The target is the carboxy-terminal processing protease CtpA, or possibly just one domain of it. The site combines a helical surface, rich in alanine and dotted with charged residues, with a neighbouring loop that carries an aspartate.

The target sequence is: MHEQLLTSVLSDLNSSSVDITSSAVISTDGLPIAHLLPDSVDADRVGAMSAALLALGNRTTRELACGELEQVIVKGKTGYTLLIQAGGSNVLCLTAKESAKLGLILLDARRAARSIVDITK

The starting design, a 65-residue minibinder, is: MTPAERQLRRLYRIFLPFFKEAVRAGLDADELAATFARMLEKRGGFSPEAIDEAERALKEALKAQ

In silico complex, binder last:
């Protein structure tokens, strides 16, 4: 329903940083709503993986008294996968190169997350 | 088998291994199965009966491990 507007947000995000390689808007339940992912990547699998990571992240912050989960950061040897809360119902999922300056990536991602909230409220 | 039934089985097979890992990490199987059911409801195209069946099946599979 909001797919075209959300895809535009993802496109702008990718264009704003040379280090962002893919992105998606996924419900906290694991439903891909909009995505700019490589053809070899199954959006439904990214959705399922994201739901599992969010569930564990929410459990972790609750058990360690860190407050409400805001983001999950997974760093691999060649890059990052980030899940950024976009309101109570969605997350912004993105991948970034190893060379990314994490602080700058997070600034851009949070701006995109605010746009996602505005579109989906 | 209908197209909706094929899609549901595909989604079930996709979610199961990730949610099994989550249960092994200590998360609650009932809550994870409910998350899957909510995903199916939001996606649309599935009957309430099919969603309930899938939730029960996922719950059983998660508790078996």
């Amino acid at each position: 329903m909001h797919e075209q507007l959300l895809t535009s947000v993802l496109s702008d995000l990718n264009s704003s940083s040379v280090d962002i390689t893919s992105s998606a808007v996924i419900s906290t339940d694991g439903l891909p709503i909009a995505h700019l992912l490589p053809d070899s990547v199954d959006a439904d699998r990214v959705g399922a993986m994201s739901a599992a990571l969010l569930a564990l992240g929410n459990r972790t912050t609750r058990e360690l008294a860190c407050g409400e989960l805001e983001q999950v950061i997974v760093k691999g040897k060649t890059g990052y996968t980030l899940l950024i809360q976009a309101g109570g119902s969605n997350v912004l999922c993105l991948t970034a190169k190893e060379s990314a300056k994490l602080g700058l990536i997070l600034l851009d991602a949070r701006r995109a997350a605010r746009s996602i909230v505005d579109i989906t409220k | 088998m209908t197209p909706a039934e094929r899609q549901l089985r595909r989604l079930y097979r996709i979610f199961l291994p990730f949610f099994k890992e989550a249960v092994r990490a200590g998360l609650d199987a009932d809550e994870l199965a409910a998350t899957f059911a909510r995903m199916l409801e939001k996606r649309g195209g599935f009957s309430p009966e099919a969603i309930d069946e899938a939730e029960r099946a996922l719950k059983e599979a998660l508790k078996a491990q």

The binder's first helix lies across target residues D42 to A52. Its connecting loop reaches the target's A55, L56 and R59, and its second helix faces the target loop containing D29, G30 and L31. All structures and binding effects here are computed, and none has been tested experimentally. Each mutant is built from, and compared with, the best design so far, called the incumbent.

Does binding survive L11F+I14R intact? Yes, it is predicted to stay about the same. In the binder's first helix, F11 rests against target D44 much as the leucine does. R14 keeps the isoleucine's contacts with target D44 and R45 and adds a salt bridge to D42, but it also brings a positive charge close to R45. Elsewhere, binder R38 and R43 lose their salt bridges. The gains and losses may cancel, and the starting design remains the incumbent.

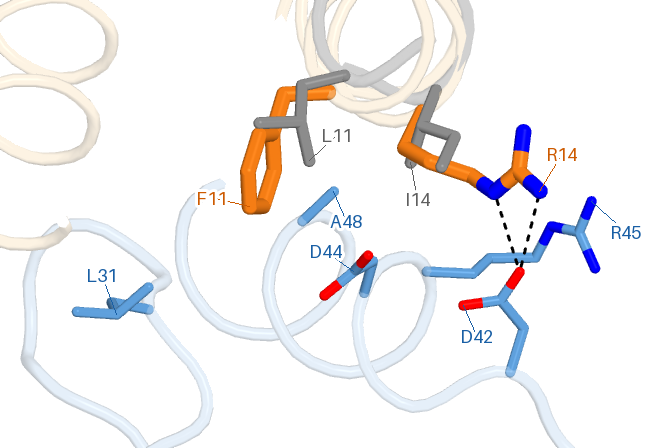
L11F+I14R is shown with old side chains in gray, new ones in orange, and target L31, D42, D44, R45 and A48 in blue. Dashes in these pictures mark polar contacts in a single prediction; the text counts only contacts that most of the models share.

How does L11Y+M39N affect recognition of the target? Predicted recognition suffers. Y11, in the first helix, only grazes target D44. In the second helix, M39 lies along target D29, G30 and L31, whereas asparagine hydrogen-bonds to the backbone of D29 and G30 and gives up L31. The new bonds may not repay the lost nonpolar contact, though either mutation could be responsible. Neither is kept.

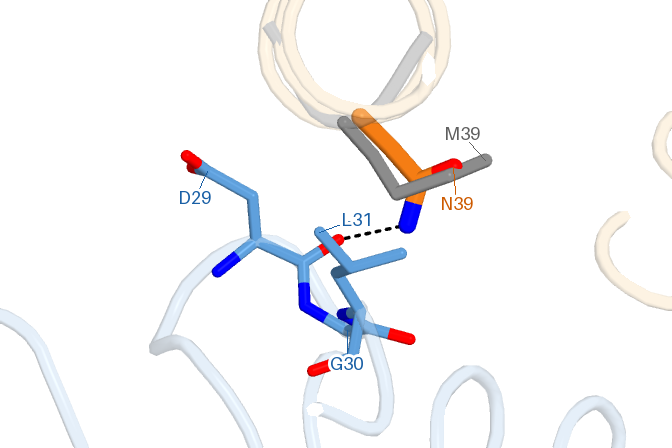
M39N is shown beside target D29, G30 and L31.

Is F18P tolerated without loss of affinity? Yes, and predicted affinity even improves. The phenylalanine in the first helix touches target R45, A48 and M49, while proline reaches only A48, so the contacts do not explain the gain. Proline restricts the backbone and often bends a helix, which might help this one settle against the target. F18P joins the incumbent.

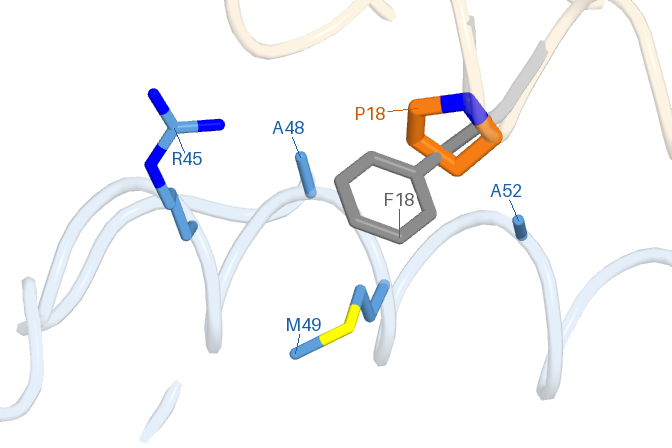
F18P is shown with target R45, A48, M49 and A52.

Should T35D be considered a gain-of-binding mutant? No, it is predicted to lose a great deal of binding. Both threonine and aspartate at this second-helix position touch target D29, but aspartate sets one negative charge against another. Binder R38 also loses its salt bridge to D29. Repulsion is the likely cause, and the mutation is dropped.

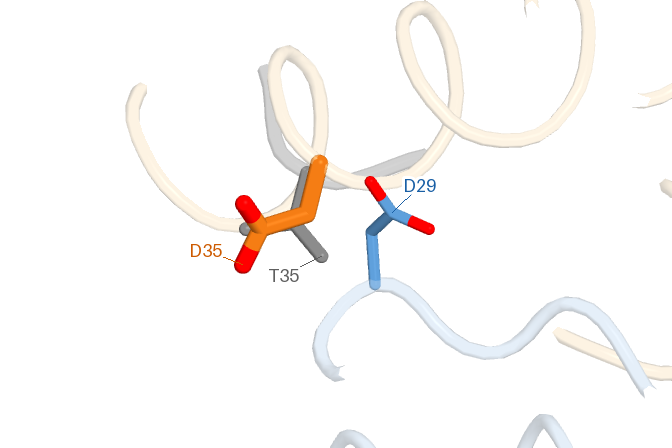
T35D is shown next to target D29.

Is R10E+L32R deleterious to binding? Yes, severely so in the prediction. R10, in the first helix, forms salt bridges with target D42 and D44, while glutamate shares their charge and makes no lasting contact. In the second helix, L32 just brushes target A55, and arginine finds no steady partner. The binder also shifts on the target. Charge reversal is a plausible culprit, but L32R may contribute, and both are discarded.

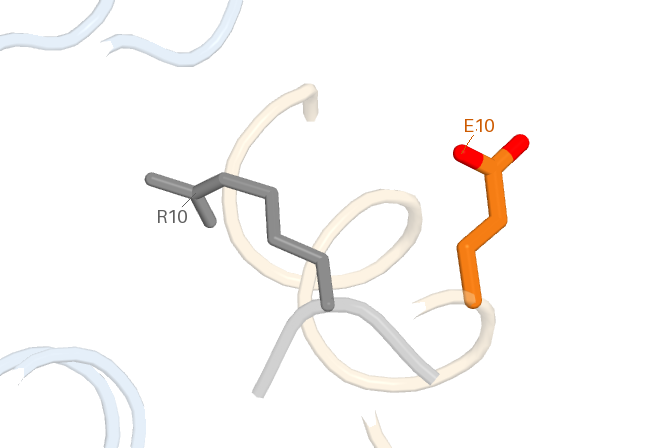
R10E is shown with the old binder laid onto the new pose and no target residue near enough to draw.

Does binding survive R10S+M39F intact? No, predicted binding weakens sharply. The short, neutral serine loses the arginine's salt bridges to target D42 and D44. F39 keeps the methionine's contacts with target D29 and L31 and also touches G30, while binder F15 loses its own contact with G30. Lost charge pairing and crowding by the new ring could both matter. The incumbent stands.

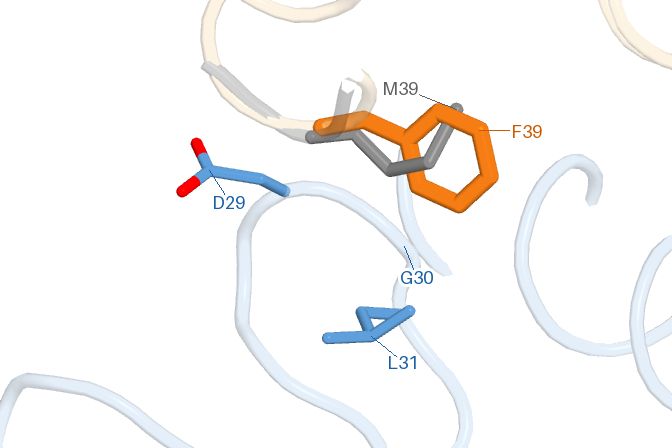
M39F is shown against target D29, G30 and L31.

What does F15L+L27N do to recognition? Modelled recognition suffers badly. In the first helix, L15 still reaches target A48 but loses the ring's contact with G30. In the binder's loop, N27 stays against target A55, L56 and R59 and adds a hydrogen bond to the backbone of A55. A smaller side chain at 15 and a polar amide on a largely nonpolar patch may each carry a cost, and neither is retained.

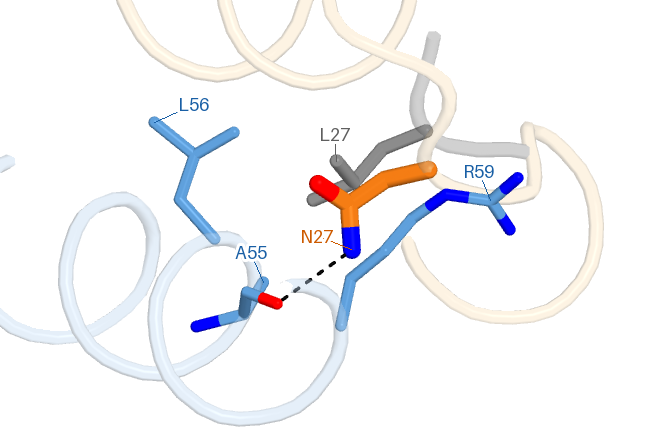
L27N is shown beside target A55, L56 and R59.

Is R43Y tolerated without loss of affinity? No, predicted affinity drops. R43, in the second helix, leans on target L31 and forms a salt bridge with D44. Tyrosine preserves the L31 contact but has no positive charge to offer, which suggests that the salt bridge matters here. The arginine stays.

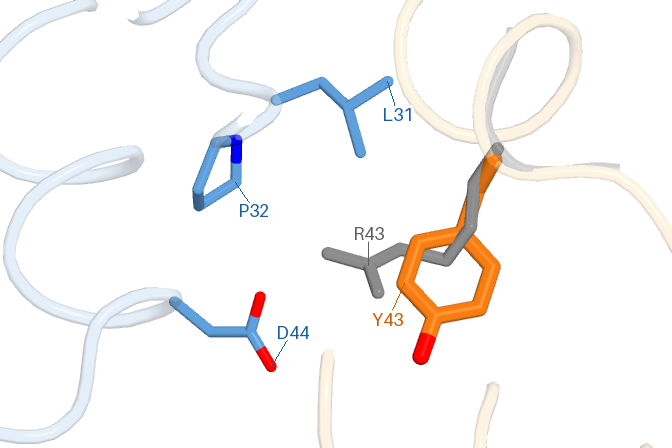
R43Y is shown with target L31, P32 and D44.

Does L27F count as a gain-of-binding mutant? No, its computed binding falls steeply. The loop leucine nestles against target A55, L56 and R59. Phenylalanine keeps A55 and R59 but loses L56, which binder A22 now touches. Being hydrophobic is apparently not enough at this position, where a broad, rigid ring probably fits poorly. The incumbent is unchanged.

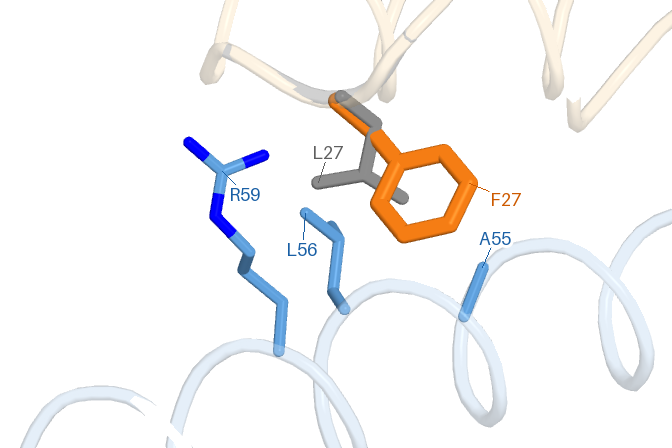
L27F is shown against target A55, L56 and R59.

Is R9E+T35K deleterious to binding? No, it is predicted to be advantageous. Position 9, in the first helix, has no steady contact with the target as either arginine or glutamate. At 35, lysine replaces the threonine's simple contact with a salt bridge to target D29. That fits the poor showing of aspartate at the same spot, although an indirect benefit from R9E cannot be excluded. Both mutations join F18P in the incumbent.

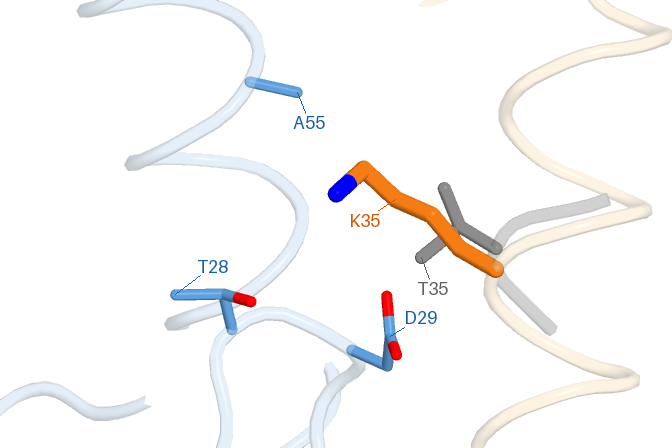
T35K is shown with target T28, D29 and A55.

Does binding survive A25G+L27V intact? Yes, and it is predicted to improve. At the end of the first helix, A25 grazes target L56, and glycine grazes both L56 and R59. V27 holds on to target A55 and L56 while giving up the leucine's contact with R59, and binder K35 now also rests against target D29. A more compact turn may seat the binder better, but the credit cannot be divided. Both mutations are carried forward.

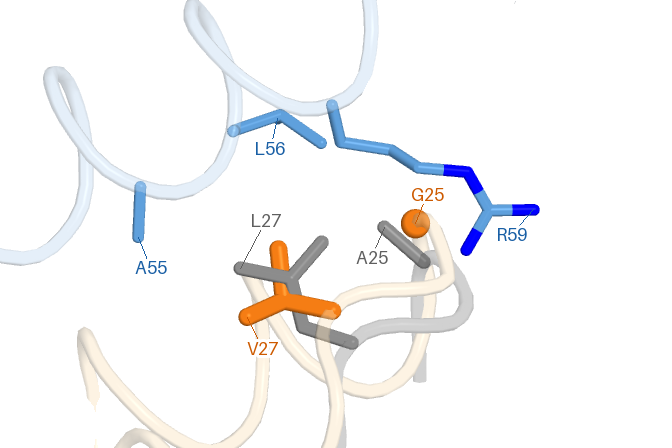
A25G+L27V is shown beside target A55, L56 and R59.

How well does the binder recognise its target with R10P+F15Y? Less well, according to the prediction. Proline removes the salt bridges from binder position 10 to target D42 and D44. Y15 keeps the ring's contacts with target G30 and A48 and adds a hydrogen bond to the G30 backbone, while binder K35 gains one to the backbone of target T28. These additions seem not to make up for the lost arginine, though tyrosine may have costs of its own. The pair is dropped.

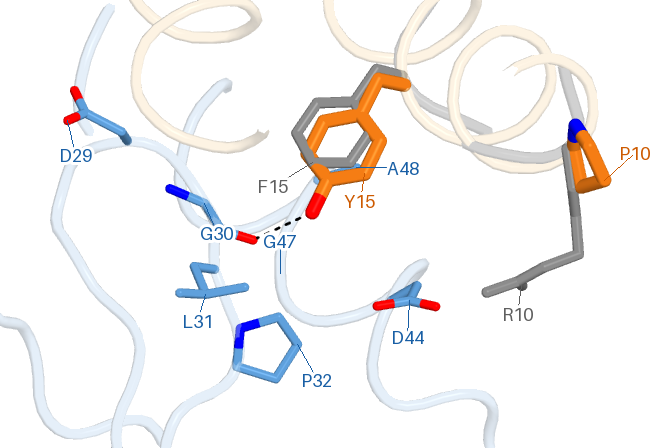
R10P+F15Y is shown with target residues including G30, D44 and A48.

Is F15Y+G26L tolerated without loss of affinity? No, the predicted loss is large. In the incumbent, F15 touches target G30 and A48, and the backbone of loop residue G26 hydrogen-bonds to target R59. The mutant cannot be placed reliably on the target, so its contacts are unknown. Leucine may disturb a turn that needs glycine, but that is conjecture. Neither mutation is kept.

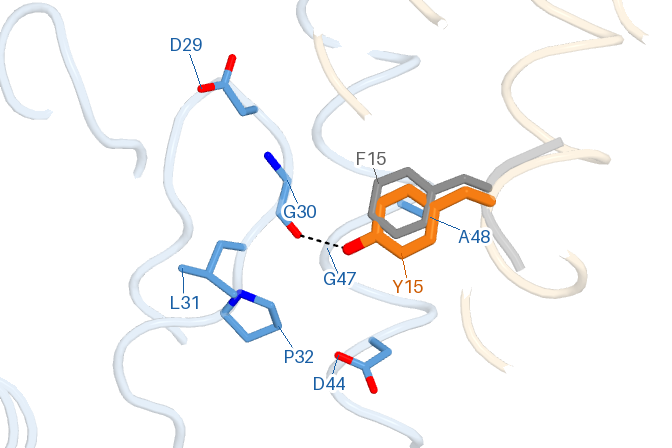
F15Y is shown with target residues including G30, L31 and A48.

Should K42F be considered a gain-of-binding mutant? No, its predicted effect is neutral. The second-helix lysine forms a salt bridge with target D29, whereas phenylalanine only skims target L31. Binder K35 and R38 still pair with D29, and K35 gains a hydrogen bond to the backbone of target T28, which may cushion the loss. The incumbent keeps K42.

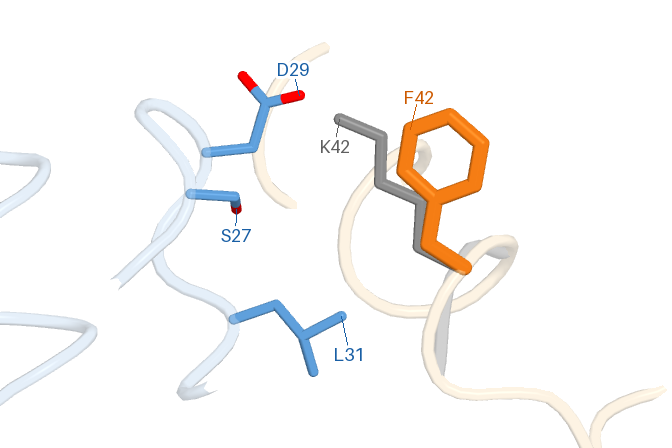
K42F is shown near target S27, D29 and L31.

Is P18K+E31L deleterious to binding? Yes, it is predicted to be strongly deleterious. K18 keeps the proline's contact with target A48 and adds M49. Binder position 31, in the second helix, has no steady target contact before or after, and binder K35 sits less snugly against target D29. The contacts explain little of so large a drop. Losing the proline's backbone shape or changing the binder's surface charge could be responsible, and the incumbent stands.

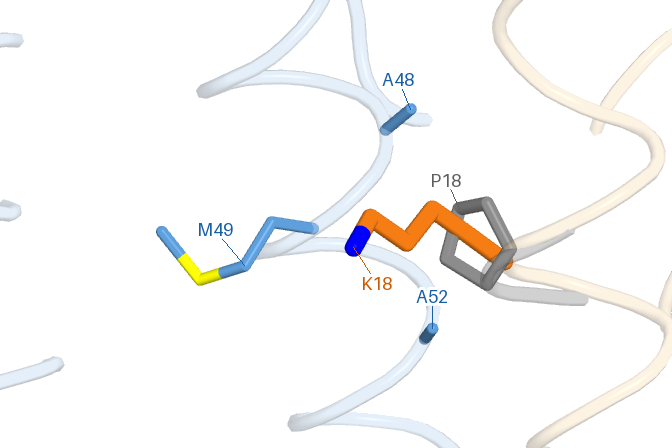
P18K is shown with target A48, M49 and A52.

Does binding survive R10H+G26E intact? No, modelled binding is much weaker. Histidine, shorter than arginine and mostly uncharged, only brushes target D42 and forms no salt bridge with it or with D44. E26 retains the backbone hydrogen bond to target R59, although a side chain here may strain the binder's loop. Either change could hurt, and both are set aside.

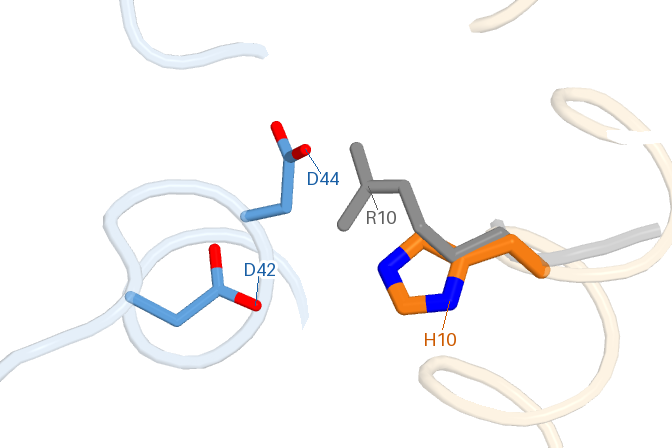
R10H is shown beside target D42 and D44.

What is the effect of G26Q on recognition? Predicted recognition suffers greatly. The glycine's backbone hydrogen bond to target R59 gives way to a glancing touch from glutamine. Glycine can adopt backbone angles that are costly for other residues, so the loop may depend on it for its shape. That would also fit the mutants carrying leucine or glutamate here, even though the latter keeps the hydrogen bond. G26 stays.

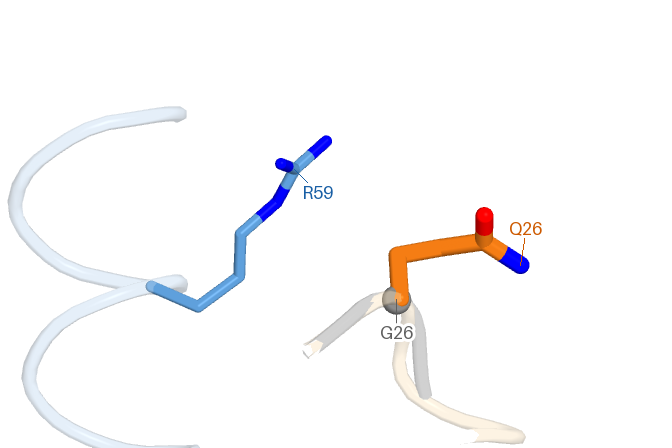
G26Q is shown next to target R59.

The best design overall carries R9E+F18P+A25G+L27V+T35K. It is predicted to bind far better than the starting design, and its interface is modelled with confidence.

Its sequence is: MTPAERQLERLYRIFLPPFKEAVRGGVDADELAAKFARMLEKRGGFSPEAIDEAERALKEALKAQ

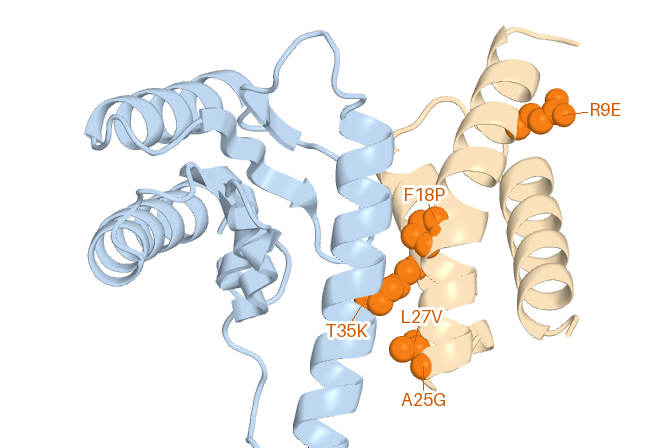
The whole final complex is shown with the target in pale blue, the binder in pale orange, and side chains that differ from the start as orange spheres.

Against this target, the predictions favour positive side chains facing the acidic residues. Binder R10 pairs with target D42 and D44, binder R43 with D44, and binder K35, R38 and K42 with D29. Every mutant that replaces R10 fares worse, though each carries a second mutation. Single mutations argue more directly for keeping arginine at 43 and avoiding an acid at 35, while K42 appears replaceable.

Between those charges, the favoured design lays nonpolar side chains along the target. Binder L11 and I14 rest against target D44, F15 spans target G30 and A48, F19 covers target A51 and A52, and M39 lies against target D29 and L31. The predictions prefer proline to phenylalanine at binder position 18. They also favour a compact turn, with G26 offering its backbone to target R59 and V27, tested only alongside G25, meeting target A55 and L56. They discourage replacing the glycine at 26 or placing a phenylalanine ring at 27, and none of the mutants that trade a nonpolar contact or a salt bridge for a new hydrogen bond is predicted to bind better.